A nanobody against an orphan protein from Photobacterium

The target is an orphan protein from Photobacterium, or possibly one domain of it, with the sequence: MYKLLYMFLIISFPSFSLSMNNSLDKVKLLKVKQEYENQIHQCQLLENRKLKPINDPWLNTLPLERKKIILNELNNTALQRCVIKKEKDFTYKLMDYTAKTGDKLFLNSWLIFQSALYGESDNLLLTENEQENINRLTALPKYYYPFNIKSVT

The starting binder is a nanobody with the sequence: QVQLVESGGGSVQAGGSLRLSCAASGRTSRIYAMAWFRQAPGKERENVAVIDRFLGLTYYAESVKGRFTISRDNAKNTVYLQMNSLKPEDTAVYYCAADRRVTTGGKLNEDNLYWGQGTQVTVSS

The predicted pose of the binder on its target:
Amino acid sequence: MYKLLYMFLIISFPSFSLSMNNSLDKVKLLKVKQEYENQIHQCQLLENRKLKPINDPWLNTLPLERKKIILNELNNTALQRCVIKKEKDFTYKLMDYTAKTGDKLFLNSWLIFQSALYGESDNLLLTENEQENINRLTALPKYYYPFNIKSVT
Amino acid sequence: QVQLVESGGGSVQAGGSLRLSCAASGRTSRIYAMAWFRQAPGKERENVAVIDRFLGLTYYAESVKGRFTISRDNAKNTVYLQMNSLKPEDTAVYYCAADRRVTTGGKLNEDNLYWGQGTQVTVSS
């Protein structure tokens, strides 16, 4: 009887094994985070590519200050498109980590970062006409990949 | 445009503590990391601590590990540096910095950072 009760206390070794699994899950998450960060860096380096100045009739009708806002939106769209595959891999692994471990600290950090991105997008106040032209422009080869706004204005 | 405002500097005896704050404002959505740097008289500016915004991972200079803690306040867009067990060697101007370009391993490229004005920390023996 007493040895069986002591053996039940030793059975808490599965808890120790689960703790080791949490450490391995964290390593896997950090590896995917690193791959995502590497992709962001590579996408940002594309801003160094050489482009001709703007020659789009609609863009040329805009005041310079508004043109810069639209170009920044085009560049943000290109950056998002450039990173989205790795971002999906990272966010999937983050959710998987959180579900397996019950550790919410990393997810909470990520949500705060994403909330800042969402809030800034909402402040653009784009007209319907501007949105239609952005949709057209973002698919053109010149604006498909990240670019330096100054080099095209 | 990002503005960074440091506060909390001052004078303290060796062994004491200070807490620095850095409030960020402006277009902060694509800040990937925030950091504290320091520059002592006659020395090059050095990175003291980094916090990434993705997962909240922290990185420290060896000279401050175990004594300094970088943290953030999610509600106030503010980063802190808690400095404990202060030494005369910690005397410096402390700068807050923000990185809109991601680099790996917690290392930052100082040429791409937004900087605060700095706050003086003086540790008397």
């Amino acid at each position: 009887m007493y040895k069986l009760l002591y053996m039940f206390l030793i059975i808490s070794f599965p808890s120790f094994s689960l703790s080791m699994n949490n450490s391995l899950d964290k390593v896997k998450l950090l590896k995917v985070k690193q791959e995502y960060e590497n992709q962001i860096h590579q996408c940002q380096l594309l801003e160094n590519r050489k482009l001709k100045p703007i020659n789009d009739p609609w863009l040329n009708t805009l005041p310079l200050e508004r043109k810069k806002i639209i170009l920044n939106e085009l560049n943000n769209t290109a950056l998002q498109r450039c990173v989205i595959k790795k971002e999906k891999d990272f966010t999937y692994k983050l959710m998987d980590y959180t579900a397996k471990t019950g550790d919410k600290l990393f997810l909470n950090s990520w949500l705060i970062f994403q909330s800042a991105l969402y809030g800034e997008s909402d402040n653009l106040l784009l007209t319907e006409n501007e949105q239609e032209n952005i949709n057209r422009l973002t698919a053109l080869p010149k604006y498909y990949y990240p670019f330096n706004i100054k080099s095209v204005t | 445009q990002v503005q960074l405002v440091e506060s909390g500097g001052g004078s303290v005896q060796a062994g004491g503590s200070l807490r620095l704050s850095c409030a960020a404002s402006g277009r902060t959505s694509r800040i990937y990391a925030m950091a504290w740097f320091r520059q002592a008289p006659g020395k090059e500016r050095e990175n003291v601590a980094v916090i990434d915004r993705f997962l909240g991972l922290t990185y420290y200079a060896e000279s401050v590990k175990g004594r300094f803690t970088i943290s953030r306040d999610n509600a106030k867009n503010t980063v802190y540096l808690q400095m404990n067990s202060l030494k005369p060697e910690d005397t410096a101007v402390y700068y807050c910095a923000a990185d809109r370009r991601v680099t790996t391993g917690g290392k930052l490229n100082e040429d791409n950072l937004y900087w605060g004005q700095g706050t003086q920390v003086t540790v008397s023996s």

Residues are numbered sequentially along each chain, not by an antibody scheme. The site lies on target helices and mixes hydrophobic residues, including Leu29, Ile40, Phe90, Phe106, Trp110, Phe113 and Leu117, with polar ones such as Lys33, Glu37, Gln44 and Glu120. The nanobody reaches it with all three CDR loops and a little of its framework. Every structure and binding effect described here is computed, and none is measured. Each candidate makes one or two swaps in the current lead, initially the starting nanobody, and is compared with it.

The first candidate combines Ser29Met in CDR1 with Arg53Lys in CDR2, and it ranks much lower. In the lead, Ser29 hydrogen-bonds to target Glu120 and rests against target Ala116 and Leu117, while Arg53 lies on target Phe113. The candidate cannot be placed reliably on the target, so its contacts are unknown. Methionine has no hydroxyl to offer Glu120, which may matter, but the two swaps cannot be judged separately.

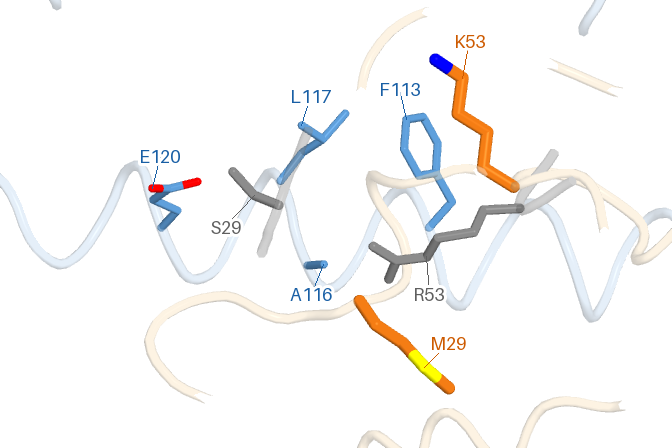
Ser29Met and Arg53Lys laid onto the earlier pose near target Phe113, Leu117 and Glu120, with old side chains in gray, new ones in orange and target residues in blue. Dashes in these pictures mark polar contacts in a single prediction; a bond that most other predictions lack is treated as absent in the text.

With Tyr32Phe in CDR1 and Val102Asn in CDR3, predicted affinity is far lower. Both original side chains touch target Ile40, with Tyr32 also meeting target Phe113 and Val102 meeting target Glu37. Again no dependable pose emerges. Putting a polar amide against Ile40 is a plausible cost, although the missing tyrosine hydroxyl could also contribute.

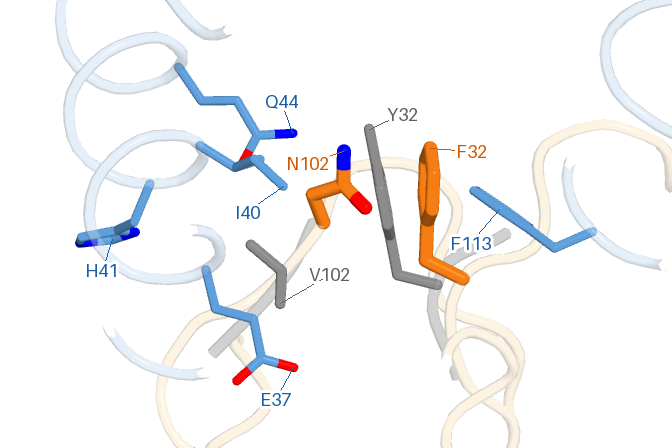
Val102Asn and Tyr32Phe, with target Glu37, Ile40, His41, Gln44 and Phe113.

Asp52Phe and Leu55Glu, both in CDR2, give a candidate that ranks far below the lead. Asp52 forms a salt bridge with target Lys33, and Leu55 nestles among target Leu29, Lys33, Phe90 and Phe106. The model finds no convincing arrangement for the new complex. One swap removes a charge partner and the other brings a carboxylate to a largely hydrophobic patch, so either could be responsible.

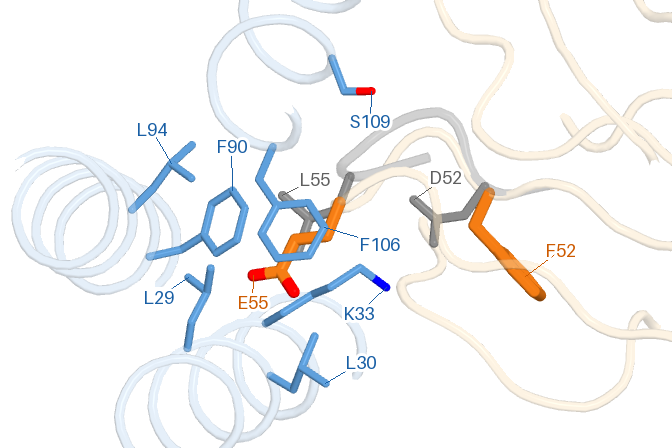
Leu55Glu and Asp52Phe laid onto the earlier pose, near target Leu29, Lys33, Phe90 and Phe106.

The CDR3 pair Arg100Thr and Arg101Tyr ranks higher. Position 100 hydrogen-bonds to target Gln44 through its backbone, and threonine keeps that bond. Tyr101 lies against Gln44 as the arginine did, but gives up a salt bridge to target Glu47, which therefore seems dispensable. In CDR1, Arg27 gains a hydrogen bond to target Asn72, and Arg30 gains one to target Asn76. The benefit may thus come partly from how the whole nanobody settles. Both swaps enter the current lead.

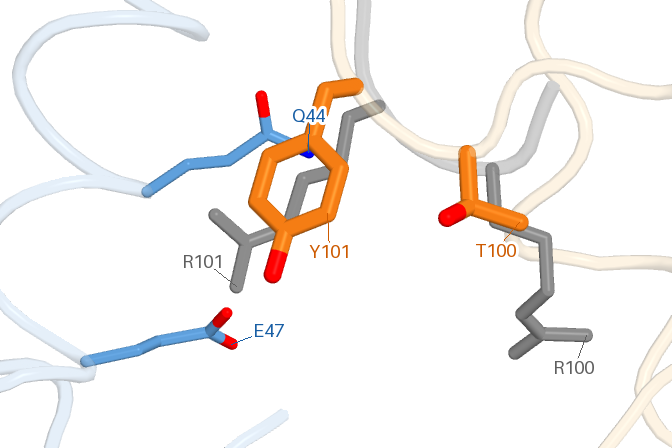
Arg101Tyr and Arg100Thr, with target Gln44 and Glu47.

Predicted affinity drops steeply with Gly26Pro in CDR1 and Leu57Thr in CDR2. Gly26 only grazes target Glu120, whereas Leu57 packs against target Lys33 and Phe106. Neither replacement holds a lasting contact. Binder Arg27 also leaves target Asn72, and binder Ser29 loses its hydrogen bond to Glu120, although some packing is gained at target Ile40 and His41. Threonine may be too short and polar for its patch, and proline may distort CDR1.

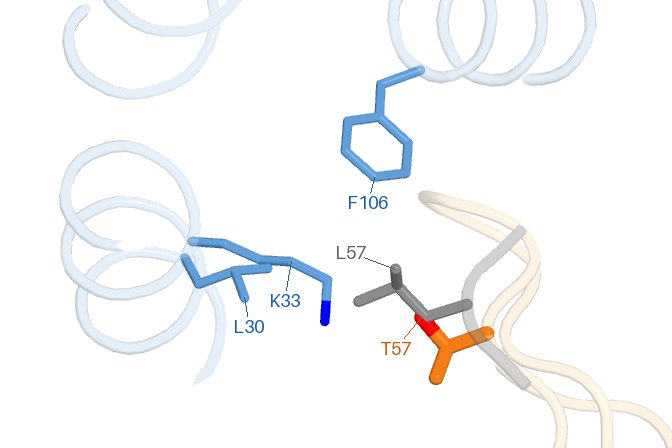
Leu57Thr, with target Leu30, Lys33 and Phe106.

A candidate carrying Leu55Phe in CDR2 and Tyr101Ile in CDR3 ranks lower. Phe55 retains the leucine's target partners, which now include Leu94, and adds target Leu30 and a backbone hydrogen bond to target Ser109. However, binder Gly56 loses its own bond to Ser109, and Ile101 only brushes the target Gln44 on which tyrosine rested. Extra contacts at one position do not guarantee a better interface, though it is unclear which swap carries the cost.

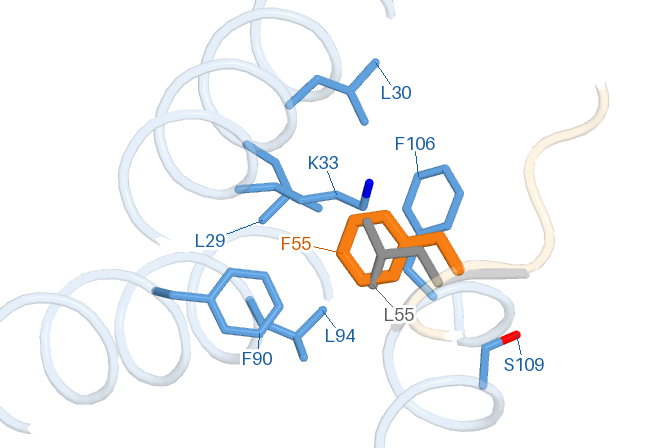
Leu55Phe, with target Leu29, Leu30, Lys33, Phe90, Leu94, Phe106 and Ser109.

Arg27Trp, alone in CDR1, leaves the ranking essentially unchanged. Arginine hydrogen-bonds to target Asn72, while tryptophan packs against that residue and target Ile69. Binder Arg30 loses its bond to target Asn76, and binder Tyr32 picks up target Ile40. The exchange of polar contacts for packing appears roughly even, and the lead keeps Arg27.

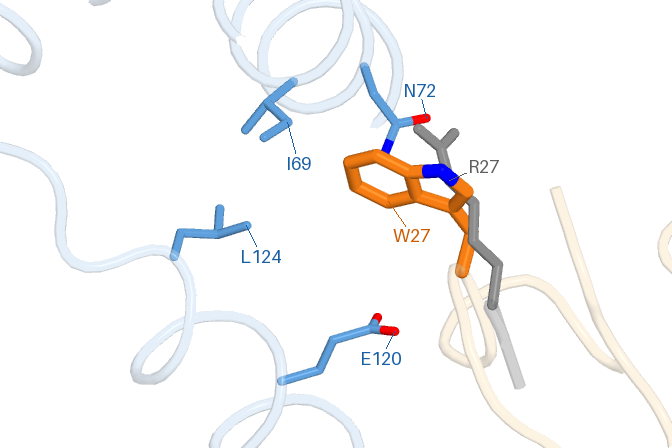
Arg27Trp, with target Ile69, Asn72, Glu120 and Leu124.

Predicted affinity is about the same with Thr104Ile in CDR3. The side chain trades contact with target Gln34 for contact with target His41. Elsewhere, binder Tyr32 and Arg72 gain packing, but binder Phe54 loses its hold on target Trp110 and Phe113. These changes may cancel, and the swap is not kept.

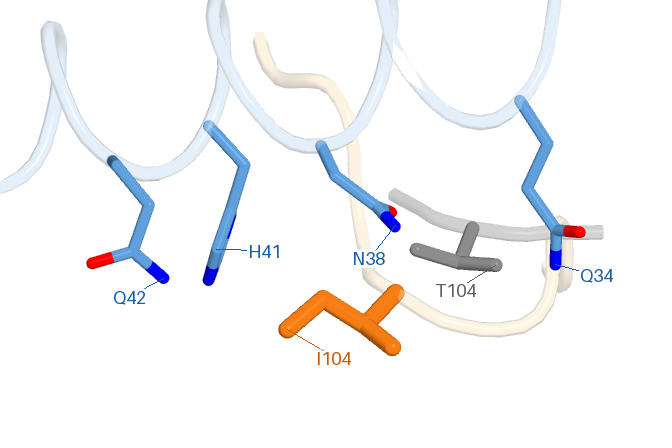
Thr104Ile, with target Gln34, Asn38, His41 and Gln42.

Arg53Asn in CDR2, together with Val102Ile in CDR3, ranks above the lead. Asn53 still lies on target Phe113. Ile102 preserves the valine's packing on target Glu37 and Ile40 and its backbone hydrogen bonds to target His41 and Gln44. The differences are nearby: binder Tyr32 gains Ile40, binder Tyr101 gains His41, and binder Asp52 no longer sits close to the like charge of Glu37, while binder Thr104 leaves target Gln34. Snugger packing and less repulsion could explain the result, but neither swap can claim it alone. Both are carried forward.

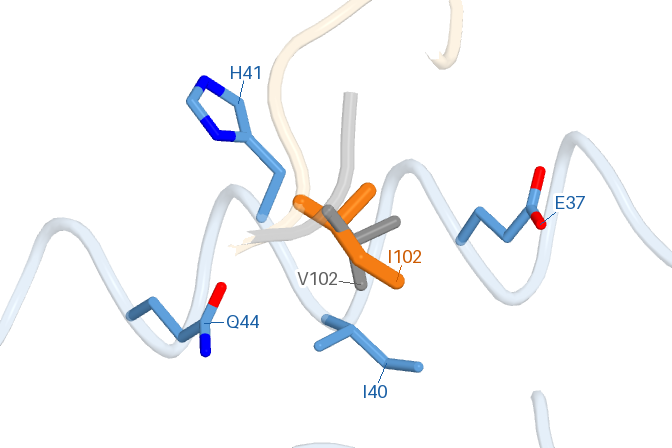
Val102Ile, with target Glu37, Ile40, His41 and Gln44.

Thr104Pro in CDR3 gives higher predicted affinity. In the current lead the threonine hardly reaches target His41, whereas proline packs against it. Binder Ile102 now does so too, and binder Arg30 gains target Leu117. Isoleucine at 104 also reached His41, in an earlier lead and without benefit, so that contact is probably not the whole explanation. Proline's ring restricts the backbone and may hold CDR3 in a shape that suits the helix. It joins the lead.

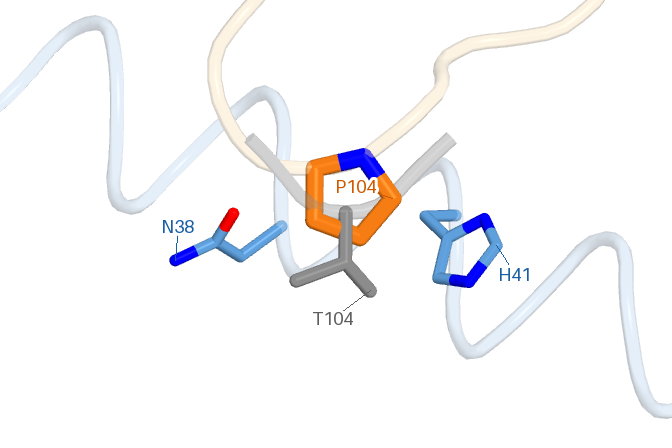
Thr104Pro, with target Asn38 and His41.

The candidate with Ile31His in CDR1 and Gly56Ala in CDR2 ranks lower. Position 31 just skims target Phe113 with either side chain. Gly56 makes a backbone hydrogen bond to target Ser109, which alanine fails to keep, perhaps because the turn needs glycine's small size or flexibility. CDR1 gains polar links to target Glu73 and Glu120 but loses packing on target Phe113, Leu117 and Glu120. Either swap could lie behind the decline.

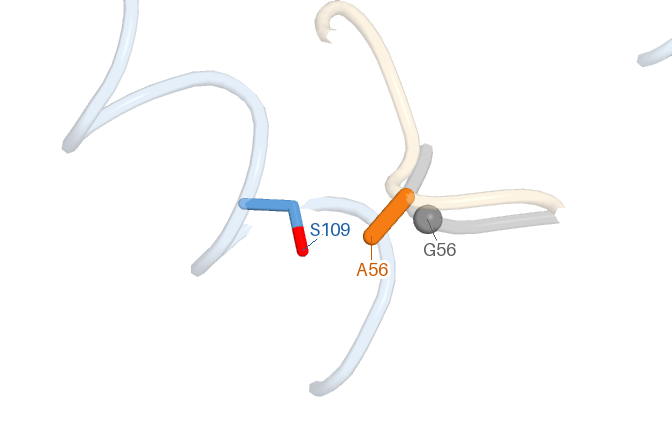
Gly56Ala, with target Ser109.

Phe54Val, a single swap in CDR2, lowers predicted affinity. The phenylalanine ring spans target Lys33, Tyr36, Glu37, Ile40, Trp110 and Phe113. Valine keeps the backbone hydrogen bonds to target Ser109 and Trp110 and picks up target Phe90, but no longer reaches Tyr36, Glu37 or Ile40. Since the backbone bonds survive, the loss most likely reflects space left unfilled by the smaller side chain.

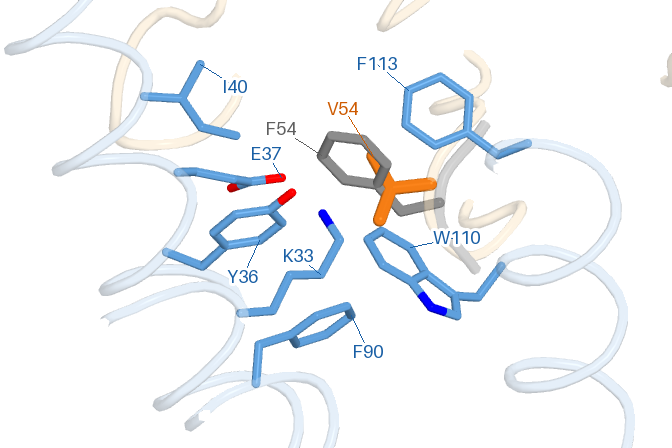
Phe54Val, with target Lys33, Tyr36, Glu37, Ile40, Phe90, Trp110 and Phe113.

Ser29Pro in CDR1 with Leu55Tyr in CDR2 ranks much lower. In the lead, Ser29 bonds to target Glu120 and Leu55 occupies the hydrophobic patch around target Phe90, Leu94 and Phe106. The candidate has no trustworthy pose. Proline cannot donate the serine's hydrogen bond, and tyrosine brings bulk and a hydroxyl to a place that leucine already fits, so both are suspects.

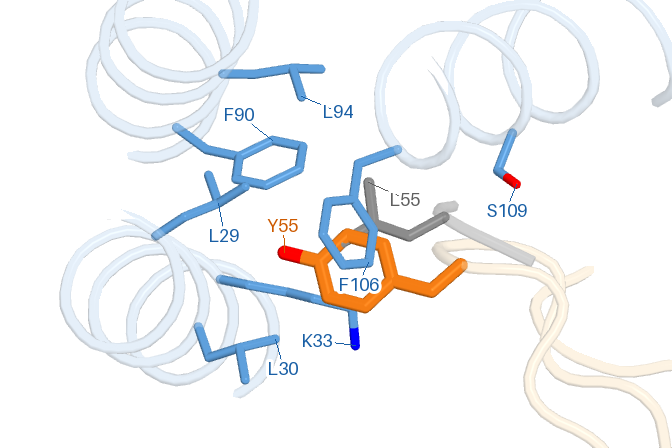
Leu55Tyr, with target Leu29, Leu30, Lys33, Phe90, Leu94, Phe106 and Ser109.

For Asp52Thr in CDR2 and Lys107Arg in CDR3, predicted affinity is far lower. Asp52 pairs with target Lys33, while Lys107 has no persistent contact with the target, and the candidate's placement is too uncertain to read. Because the swap at 107 is conservative and outside the interface, the lost negative charge is the likelier cause. That fits the earlier Asp52Phe candidate, although neither changes position 52 alone.

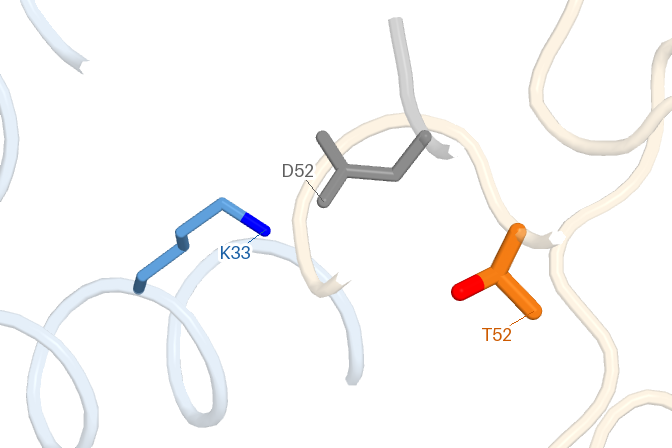
Asp52Thr, with target Lys33.

Ser29Tyr and Arg30Asn, neighbors in CDR1, rank below the lead. Tyr29 keeps target Leu117 and reaches target Asn76, but gives up the bond to Glu120. Arg30 lies along target Leu79 and Leu117, presumably using the hydrocarbon part of its long side chain, and the shorter asparagine holds neither. The nanobody shifts, and its framework Arg72 gains a hydrogen bond to the backbone of target Ser109, which apparently does not compensate.

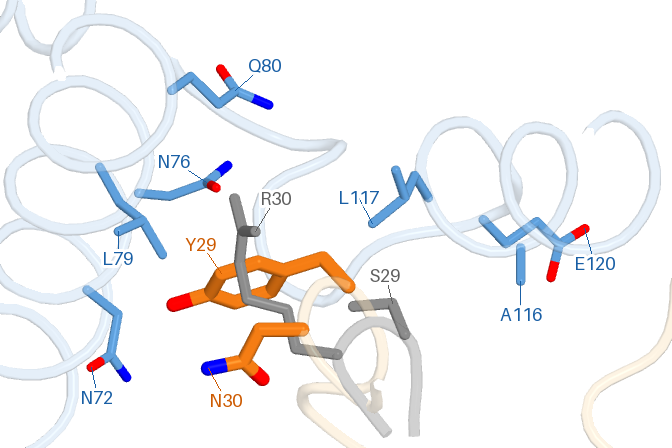
Ser29Tyr and Arg30Asn, with target Asn76, Leu79, Leu117 and Glu120.

Ser29Glu on its own, in CDR1, ranks far lower. The serine's contacts with target Leu117 and Glu120 disappear, and glutamate forms no stable ones in their place. The pose moves, separating binder Arg30 from Leu117, binder Phe54 from its bond to target Ser109, and binder Asn74 from target Ile112. Like methionine, proline and tyrosine, glutamate cannot reproduce a small hydroxyl next to Glu120, and its negative charge probably adds repulsion.

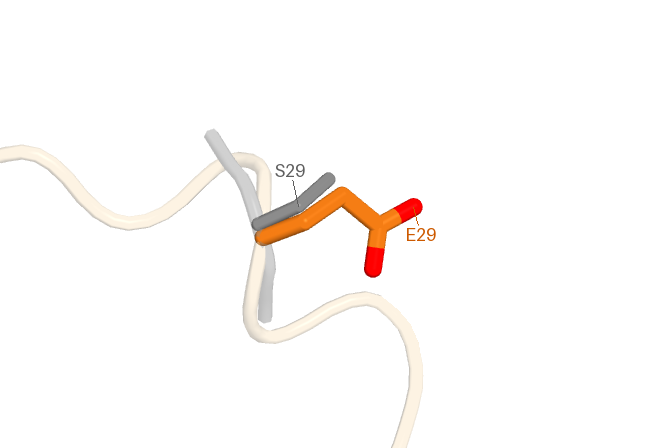
Ser29Glu, with the earlier binder laid onto the new pose and no target residue near enough to be drawn.

The best design overall carries Arg53Asn, Arg100Thr, Arg101Tyr, Val102Ile and Thr104Pro. It ranks far higher than the starting nanobody, and its interface is modelled with confidence. Its sequence is: QVQLVESGGGSVQAGGSLRLSCAASGRTSRIYAMAWFRQAPGKERENVAVIDNFLGLTYYAESVKGRFTISRDNAKNTVYLQMNSLKPEDTAVYYCAADTYITPGGKLNEDNLYWGQGTQVTVSS

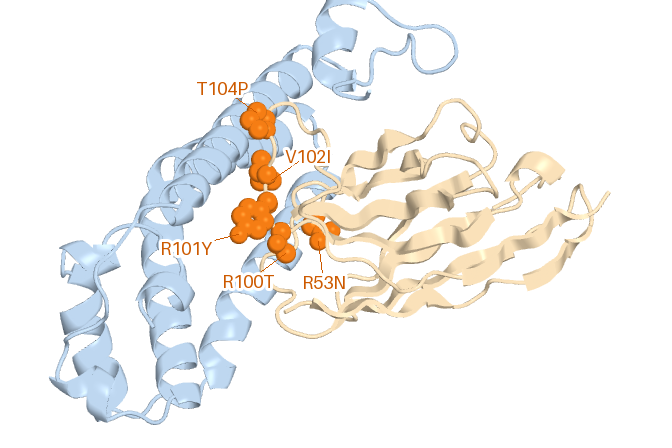
The whole final complex, with the target in pale blue, the binder in pale orange and the side chains that differ from the start as orange spheres.

Against this target, the predictions favor a hydrophobic CDR2 with a large ring at binder position 54, filling the space between target Tyr36, Ile40, Trp110 and Phe113. Paired swaps suggest, less firmly, keeping leucines at 55 and 57 against the patch around target Phe106, glycine at 56 for the backbone bond to target Ser109, and aspartate at 52 opposite target Lys33. In CDR1 they favor a small hydrogen-bond donor, serine, at 29 beside target Glu120, and probably a long side chain at 30 over target Leu79 and Leu117. Position 27 accepts either arginine or tryptophan.

Along target Ile40, His41 and Gln44, the predictions favor an uncharged stretch of CDR3 that keeps its backbone hydrogen bonds, with Thr100, Tyr101, a branched hydrophobic residue at 102 and proline at 104. They weigh most clearly against an acid at 29 and a small side chain at 54, and more tentatively against removing the charge at 52, putting aromatic rings at 55, or placing polar residues at 55, 57 or 102.